The binder covers a surface made of an exposed β-strand edge, the helices beside it and a few surrounding loops. This surface belongs to a peptidase M14 domain-containing protein from the Sarcocystidae.

Target sequence: MKRVTAVATLAGTFVHILRASAKLPPYYHTTAQLKDELEKLANGCEGFSVHHEPIDDGHTIEFVTVSRASNNPDRFFMLAGEHPRELISAESALHFLQVLCGKETKLADKARKVLQHTSFQVVVNGNPISRAKVEAGDYCLRGNENNVDLNRNWADHWASAVTSAETNPGNRAFSEPETQAFAKAVTSFRPDIFLSVHSGEQSLVSVWNEAWLTVC

Starting binder, a 64-residue minibinder: MEIEMILKKDGKTFRLKIESIGTELEMTWSKPISDAKELIELLIDEIRFMAREIKKLEKFFKEE

Co-folded model of the target and the binder:
């Protein structure tokens, strides 16, 4: 079941009312707000730049670089937001960028030290087309606009067998515009460390009860 | 809430999972890293950040 709803036999009316009243917690960023925060950091953080990579339907994927020297020996790539319902993934990546920029006082010295030898490339929102739908109320979306699990669409360990509707690997490795953008960035950046950020079953829940339940 | 971090260093895949809240970091390393200790401390802070955000979500939905 995609959603837990207190639905009567005439469920259409109650479902509409619940969906119309549901919204993101006020402290979660929309796609537009995420972009605004990245631009603020780019204006105030040494070595911070944003590349907007076009994909389908007028959307972009932002590839953030944080680098204080051109010849750093270590390259760290972080990918967040592959599964659009995992809103905490994007928030964590944004927070990590704020930490790298010295915004967390207790970690500022460690961030400065790491930046002496490490260049970072970070994707905060890897699935912007489906993320926009999650923001509009379709909270359980995991795949991209073609219902492909981007985390299963990479060449490494790609398999054509679908084990569930939520693990669709696409027709072939790198079939999706999003993963093609990731592959282009990874090929150019050549990371020594690749980190994928997920919140697992921590989907936005539209119905509350005494125990935490993932609607999805 | 308990945070349990299982670190296995094999040079390929490094999975961190918090069982009580379901967060997961999947990381691969291709070589030794100059500031690995400091980097790991920053990543541990990200795990703590996600744990706090999950707690906020729990509270938000309790009050709805």
């Amino acid at each position: 079941m995609k959603r837990v709803t207190a639905v009567a036999t005439l469920a259409g009316t109650f479902v509409h009312i619940l969906r119309a009243s549901a919204k993101l917690p006020p402290y979660y960023h929309t796609t537009a707000q995420l972009k605004d925060e990245l631009e603020k950091l780019a204006n105030g953080c040494e070595g911070f730049s944003v590349h907007h990579e076009p994909i389908d339907d007028g959307h972009t994927i932002e590839f953030v670089t944080v680098s204080r020297a051109s010849n750093n020996p270590d390259r760290f790539f972080m990918l967040a937001g592959e599964h659009p319902r995992e809103l905490i993934s994007a928030e964590s990546a944004l927070h990590f960028l704020q930490v790298l920029c010295g915004k967390e006082t207790k970690l500022a010295d460690k961030a400065r030290k790491v930046l002496q030898h490490t260049s970072f490339q970070v994707v905060v929102n890897g699935n912007p087309i489906s993320r926009a739908k999650v923001e509009a109320g379709d909270y359980c979306l995991r795949g991209n606009e073609n219902n492909v699990d981007l985390n299963r669409n990479w060449a490494d360990h790609w398999a054509s067998a679908v084990t569930s509707a939520e693990t669709n690997p696409g027709n072939r490795a790198f079939s999706e515009p999003e993963t093609q953008a990731f592959a282009k960035a990874v090929t150019s950046f050549r990371p020594d460390i690749f980190l994928s950020v997920h919140s697992g079953e921590q989907s936005l829940v539209s119905v509350w009860n005494e125990a935490w339940l993932t609607v999805c | 809430m308990e945070i349990e971090m299982i670190l296995k260093k094999d040079g390929k895949t490094f999975r961190l999972k918090i069982e009580s809240i379901g967060t997961e970091l999947e990381m691969t390393w291709s070589k030794p890293i100059s500031d690995a200790k400091e980097l790991i401390e920053l990543l541990i802070d990200e795990i703590r950040f996600m744990a706090r955000e999950i707690k906020k979500l729990e509270k938000f939905f309790k009050e709805e």

The binder's third strand pairs with the target's strand from Phe194 to His198, while its helix runs past the target's Lys110, His95 and Ile88. Every structure here is computed, and every verdict on binding is a prediction from a modelled interface rather than a measurement. Mutations are always in the binder, and each mutant is made from, and compared with, the best design so far.

The first mutant combines Glu24 to Asp, Glu46 to Gln and Glu58 to Ile. Glu24 pairs with the backbone of target His198, Glu46 hydrogen-bonds to target Ser92, His95 and Phe96, and Glu58 has no lasting partner. Placed in the starting design, these mutations leave predicted binding about where it was, and are not kept. Asp24 loses the pairing, Gln46 keeps the Ser92 bond, and Ile58 meets target Val207, so gains may offset losses.

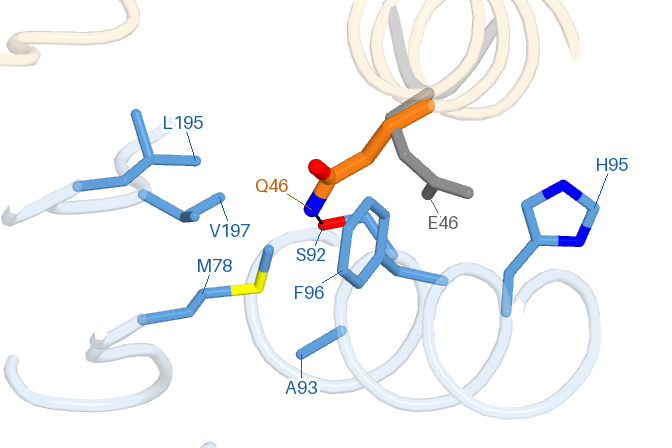
Glu46 to Gln near target Ser92, His95 and Phe96, with the old side chain gray, the new one orange and target residues blue. Dashes in these pictures mark polar contacts in a single prediction; the text goes by what most predictions agree on, which may be fewer bonds.

Next come Leu42 to Asn, Leu57 to Ile and Phe60 to Met. On the target, Leu42 touches Leu107, Leu57 touches Pro25, Tyr28, Ile88 and Leu204, and Phe60 touches Pro25 and Pro26. Introduce these and what you get is a large decline in predicted binding. No reliable arrangement of the complex emerges. Polar asparagine may suit a leucine neighbor poorly, but the mutations cannot be separated.

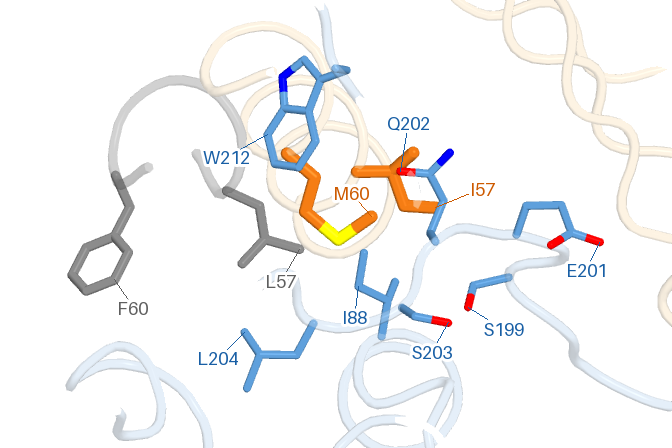
Leu57 to Ile and Phe60 to Met, overlaid on the earlier pose near target Ile88, Leu204 and Trp212.

Ile33 to Arg is paired with Glu58 to Leu. Ile33 rests against target Asp74 and Ile193, while Glu58 is free. On the matter of this pair, predicted binding suffers. Arg33 forms a salt bridge with Asp74, but binder Lys31 loses its own, the binder shifts, and Leu58 finds no partner. The new bridge seems merely to replace the old one.

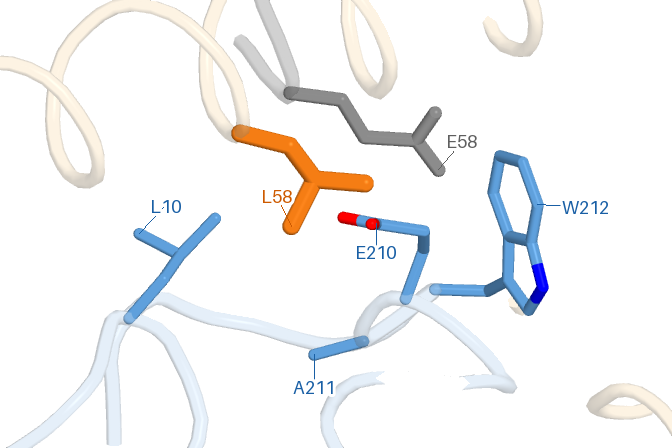
Glu58 to Leu, with target Glu210, Ala211 and Trp212.

Leu42 to Arg and Glu53 to Arg replace residues touching target Leu107 and Ile88, respectively. Their effect on predicted binding is strongly detrimental. The binder has no dependable placement. Arginine at 42 would put a positive charge near hydrophobic residues and target Lys110, a plausible cause, though Arg53 may contribute.

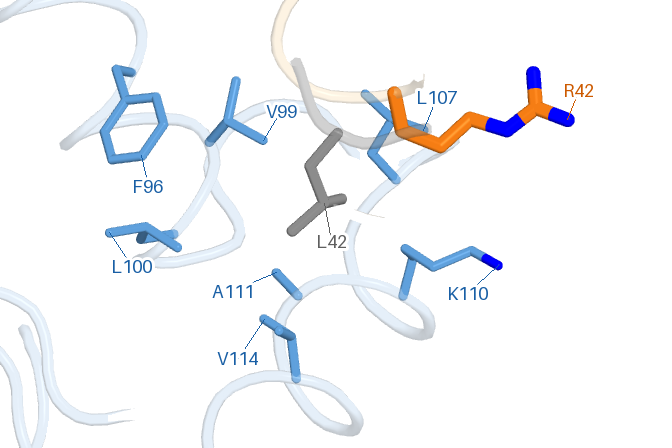
Leu42 to Arg among target Phe96, Leu107, Lys110 and Val114.

Another mutant carries Glu26 to Asp, Glu46 to Asp and Phe61 to Arg. Glu26 pairs with the backbone of target Ser196, Glu46 bonds to target Ser92 and His95, and Phe61 lies against target Leu204 and Trp208. Together they shift predicted binding very unfavorably. The model settles on no clear complex. Asp46 may be too short for its partners, and Arg61 gives up an aromatic contact.

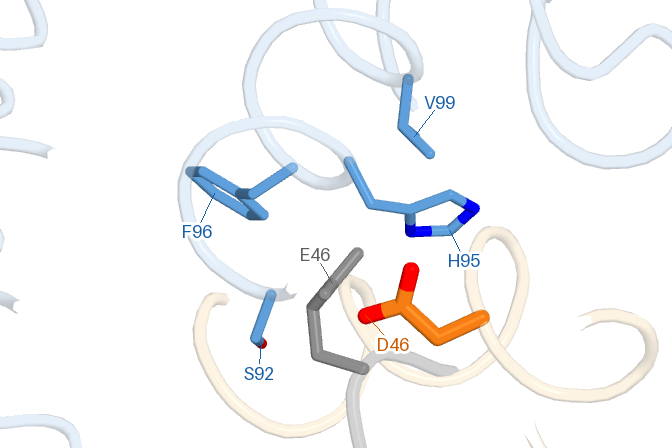
Glu46 to Asp, overlaid on the earlier pose beside target Ser92, His95 and Phe96.

Ile6 to Glu comes with Glu26 to Ile. Ile6 makes no regular target contact, and Glu26 holds the backbone of target Ser196. Introduce both and you get an improvement in predicted binding, making this the best design so far. Glu6 stays off the target, Ile26 keeps the pairing, and binder Leu43 moves from target Phe76 to Leu195. The contacts explain little, though β-branched isoleucine may steady the strand.

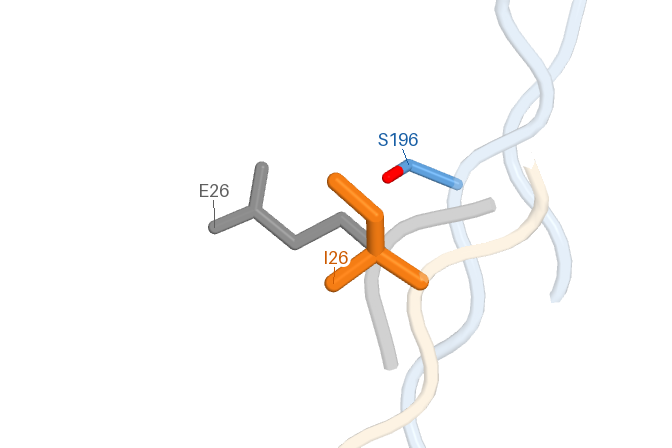
Glu26 to Ile beside target Ser196.

Gly22 to Asp, Thr28 to Val and Phe60 to Glu follow. Gly22 and Thr28 pair with the backbones of target Gly200 and Phe194, and Phe60 touches target Pro26. With these, predicted binding suffers greatly. Asp22 loses its bond, Val28 stays paired, and Glu60 trades the proline for a hydrogen bond to target Tyr27. Loosening at both 22 and 60 may be responsible.

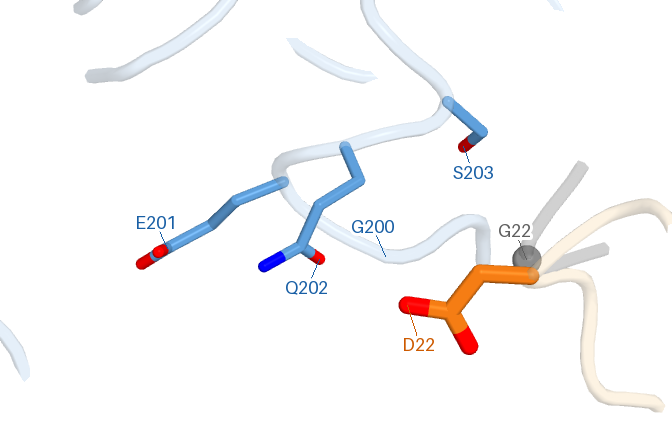
Gly22 to Asp near target Gly200, Gln202 and Ser203.

Ile26 to Gln, Lys31 to Trp and Glu53 to Val are made together. Ile26 pairs with target Ser196, Lys31 binds target Pro73, Asp74 and Asp192, and Glu53 touches target Ile88. The predicted effect on binding is severely detrimental. Val53 still meets Ile88, but Gln26 and Trp31 lose contact and much of the strand pairing opens as the binder moves. Tryptophan cannot replace the salt bridge, which may have anchored the strand's end.

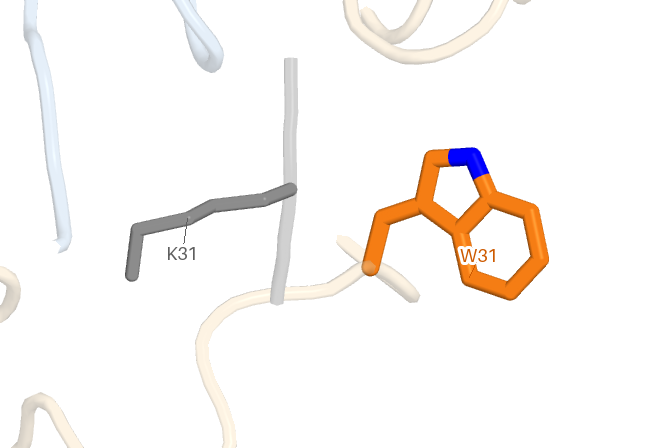
Lys31 to Trp, with the earlier binder overlaid on the new pose and no target residue near enough to draw.

Gly22 to Lys and Glu24 to His alter residues paired with target Gly200 and His198, while Glu38 to Ala removes a salt bridge to target Lys113. Placed in the best design so far, they shift predicted binding sharply for the worse. Both backbone bonds survive, but the binder moves and Ala38 only grazes the target. Losing an acid beside the target's lysines may matter.

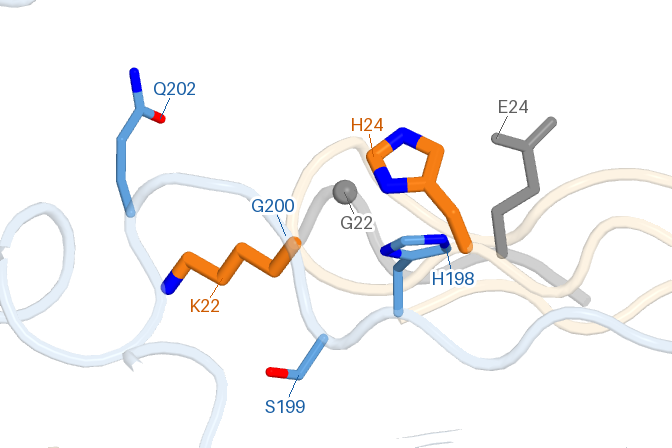
Gly22 to Lys and Glu24 to His near target His198, Ser199 and Gly200.

The next mutations are Ile26 to Asn, Glu46 to Leu and Phe61 to Leu. The old residues engage target Ser196, the Ser92 and His95 pair, and Trp208, respectively. Introduce them and the result is a steep predicted decline in binding. Asn26 stays paired, but Leu46 makes no hydrogen bonds, Leu61 loses Trp208, and binder Ser34 releases target Asp74. Leucine seems a poor substitute for either the polar or the aromatic contacts.

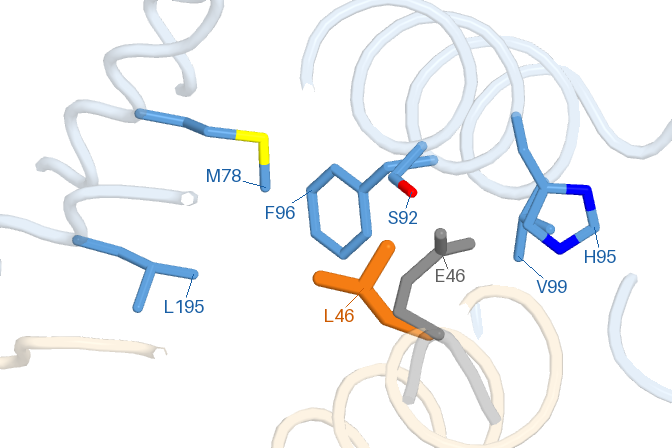
Glu46 to Leu among target Met78, Ser92, His95 and Phe96.

Thr28 to Val, Glu46 to Asn and Phe61 to Ile change the residues meeting target Phe194, His95 and Trp208, respectively. As for this trio, predicted binding suffers heavily. No trustworthy complex forms in the model, so the cause is uncertain, though shortening 46 while removing the ring at 61 is again suspect.

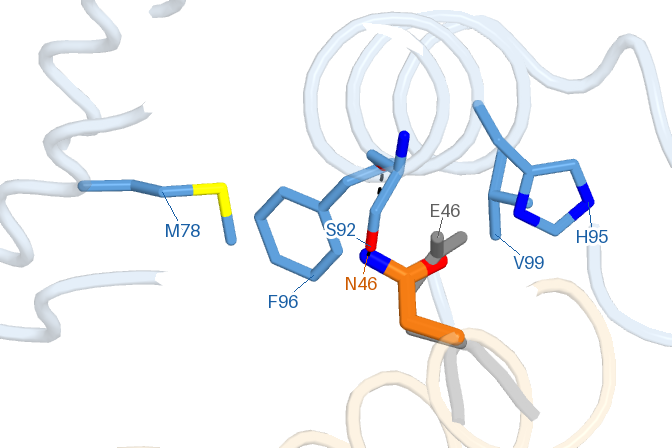
Glu46 to Asn near target Ser92, His95 and Phe96.

Glu24 to Gln and Ile26 to Leu affect the pairing with target His198 and Ser196, and Glu41 to Lys replaces a salt-bridge partner of target Lys110. The effect on predicted binding is detrimental. Both backbone bonds remain, but Lys41 now lies close to Lys110. Repulsion between the two is a likely contributor.

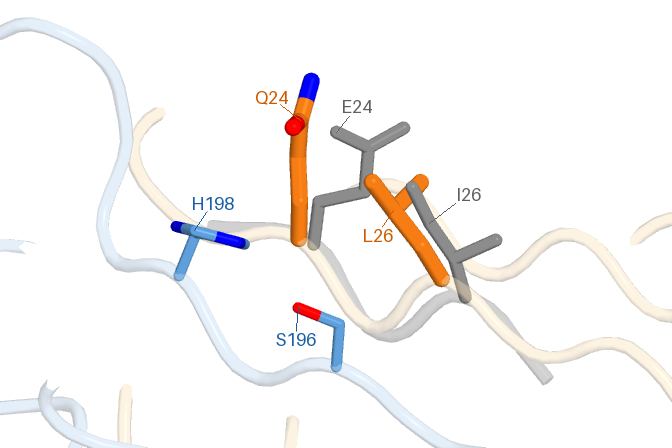
Glu24 to Gln and Ile26 to Leu opposite target His198 and Ser196.

Glu24 to Gln returns, with Glu53 to Leu and Phe61 to His. The original residues contact target His198, Ile88 and Trp208, respectively. These mutations shift predicted binding far in the unfavorable direction. The binder's position is unresolved. Since Gln24 stayed paired in the previous mutant, suspicion falls more on the helix mutations.

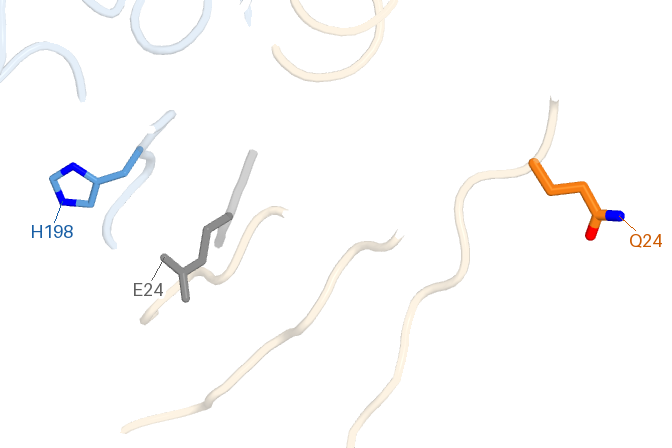
Glu24 to Gln, overlaid on the earlier pose beside target His198.

Glu24 to Ser, Lys31 to Tyr and Phe61 to Val replace the partners of target His198, Asp74 and Trp208. Introduce them and you get a large predicted decline in binding. None of the new residues holds the target, and the displaced binder also loses its bonds to target Gly200 and Ser196. As with Trp31, the strand opens, suggesting that Lys31 helps secure it.

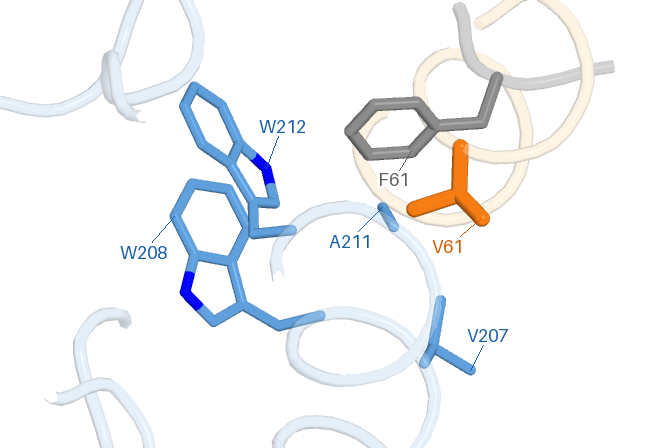
Phe61 to Val near target Val207, Trp208 and Trp212.

Met50 to Gln, Glu53 to Gln and Phe60 to His all lie in the helix. On the target, Met50 touches Ile88, Ser92 and Val197, Glu53 touches Ile88, and Phe60 touches Pro26. Here predicted binding suffers badly. Gln50 bonds to Ser92 but leaves Val197, His60 loses contact, and the strand pairing frays as the binder shifts. More polar residues at 50 and 60 probably fit these hydrophobic spots poorly.

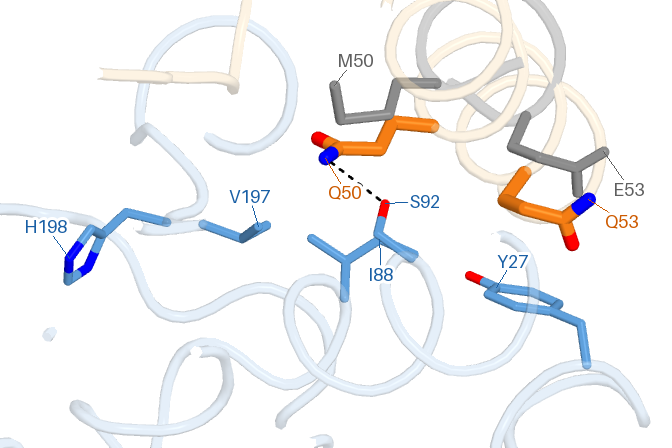
Met50 to Gln and Glu53 to Gln near target Tyr27, Ile88, Ser92 and Val197.

Thr28 to Val and Glu46 to Asn recur, now with Ile54 to Thr. Thr28 pairs with target Phe194, Glu46 bonds to target Ser92, His95 and Phe96, and Ile54 currently has no stable contact. The predicted effect on binding is strongly detrimental. Val28 stays paired and Thr54 meets target Leu204, but Asn46 reaches only Ser92. Its shortness may be the problem, although Val28 also appears only in mutants that fare poorly.

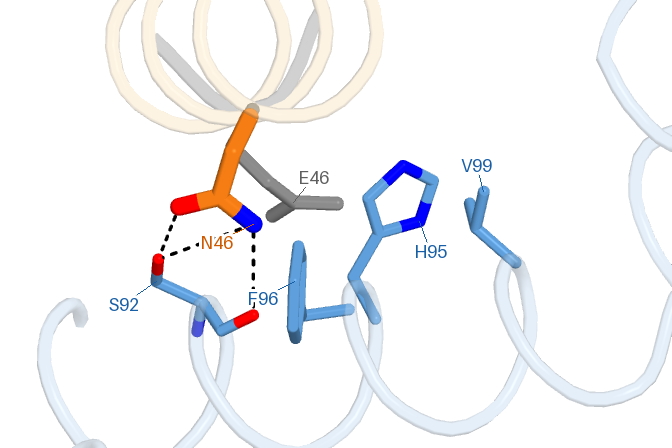
Glu46 to Asn beside target Ser92, His95 and Phe96.

Gly22 to Asp is tried with Glu41 to Leu and Leu57 to Val. Gly22 pairs with target Gly200, Glu41 forms a salt bridge with target Lys110, and Leu57 touches target Pro25 and Tyr28. These mutations favorably shift predicted binding and are kept. This time Asp22 retains the backbone bond and adds target Ser203, so its earlier loss of pairing depended on context. Leu41 lies against Lys110, and Val57 keeps its partners while adding target Val207. Closer packing may explain the gain, but no mutation can be credited alone.

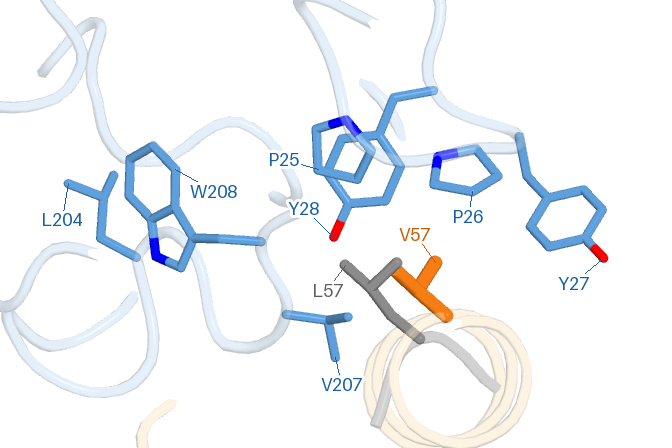
Leu57 to Val among target Pro25, Tyr28, Val207 and Trp208.

That mutant is the best overall, with a confidently modelled interface and far better predicted binding than the start. It carries Ile6 to Glu, Gly22 to Asp, Glu26 to Ile, Glu41 to Leu and Leu57 to Val.

Final binder: MEIEMELKKDGKTFRLKIESIDTELIMTWSKPISDAKELILLLIDEIRFMAREIKKVEKFFKEE

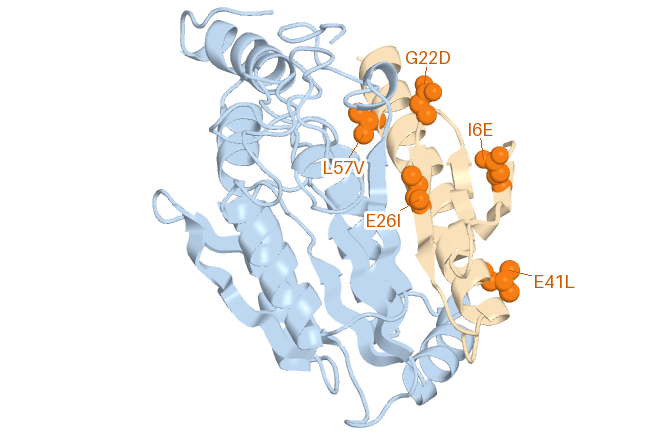
The final complex, with the target pale blue, the binder pale orange and the side chains that differ from the start as orange spheres.

The predictions favor a binder strand whose backbone pairs with the target at positions 22, 24, 26 and 28, with isoleucine at 26 and hydrophobic residues at 25, 27 and 29 facing target Ile193, Leu195 and Val197. Just beyond it, they favor lysine at 31 for target Asp74 and isoleucine at 33.

Along the helix, they favor an acid at 38 near target Lys113, leucines at 41 and 42 by target Lys110 and Leu107, and a long polar side chain at 46, glutamate or perhaps glutamine, for target Ser92. Farther along, Met50, Val57, Phe60 and Phe61 supply hydrophobic cover for target Ile88, Tyr28, Pro26 and Trp208.

They disfavor positive charge near the target's lysines, aromatic residues at 31, short or nonpolar side chains at 46, and loss of either phenylalanine at the helix end. Because every mutant carries several mutations, these preferences are inferences from combinations.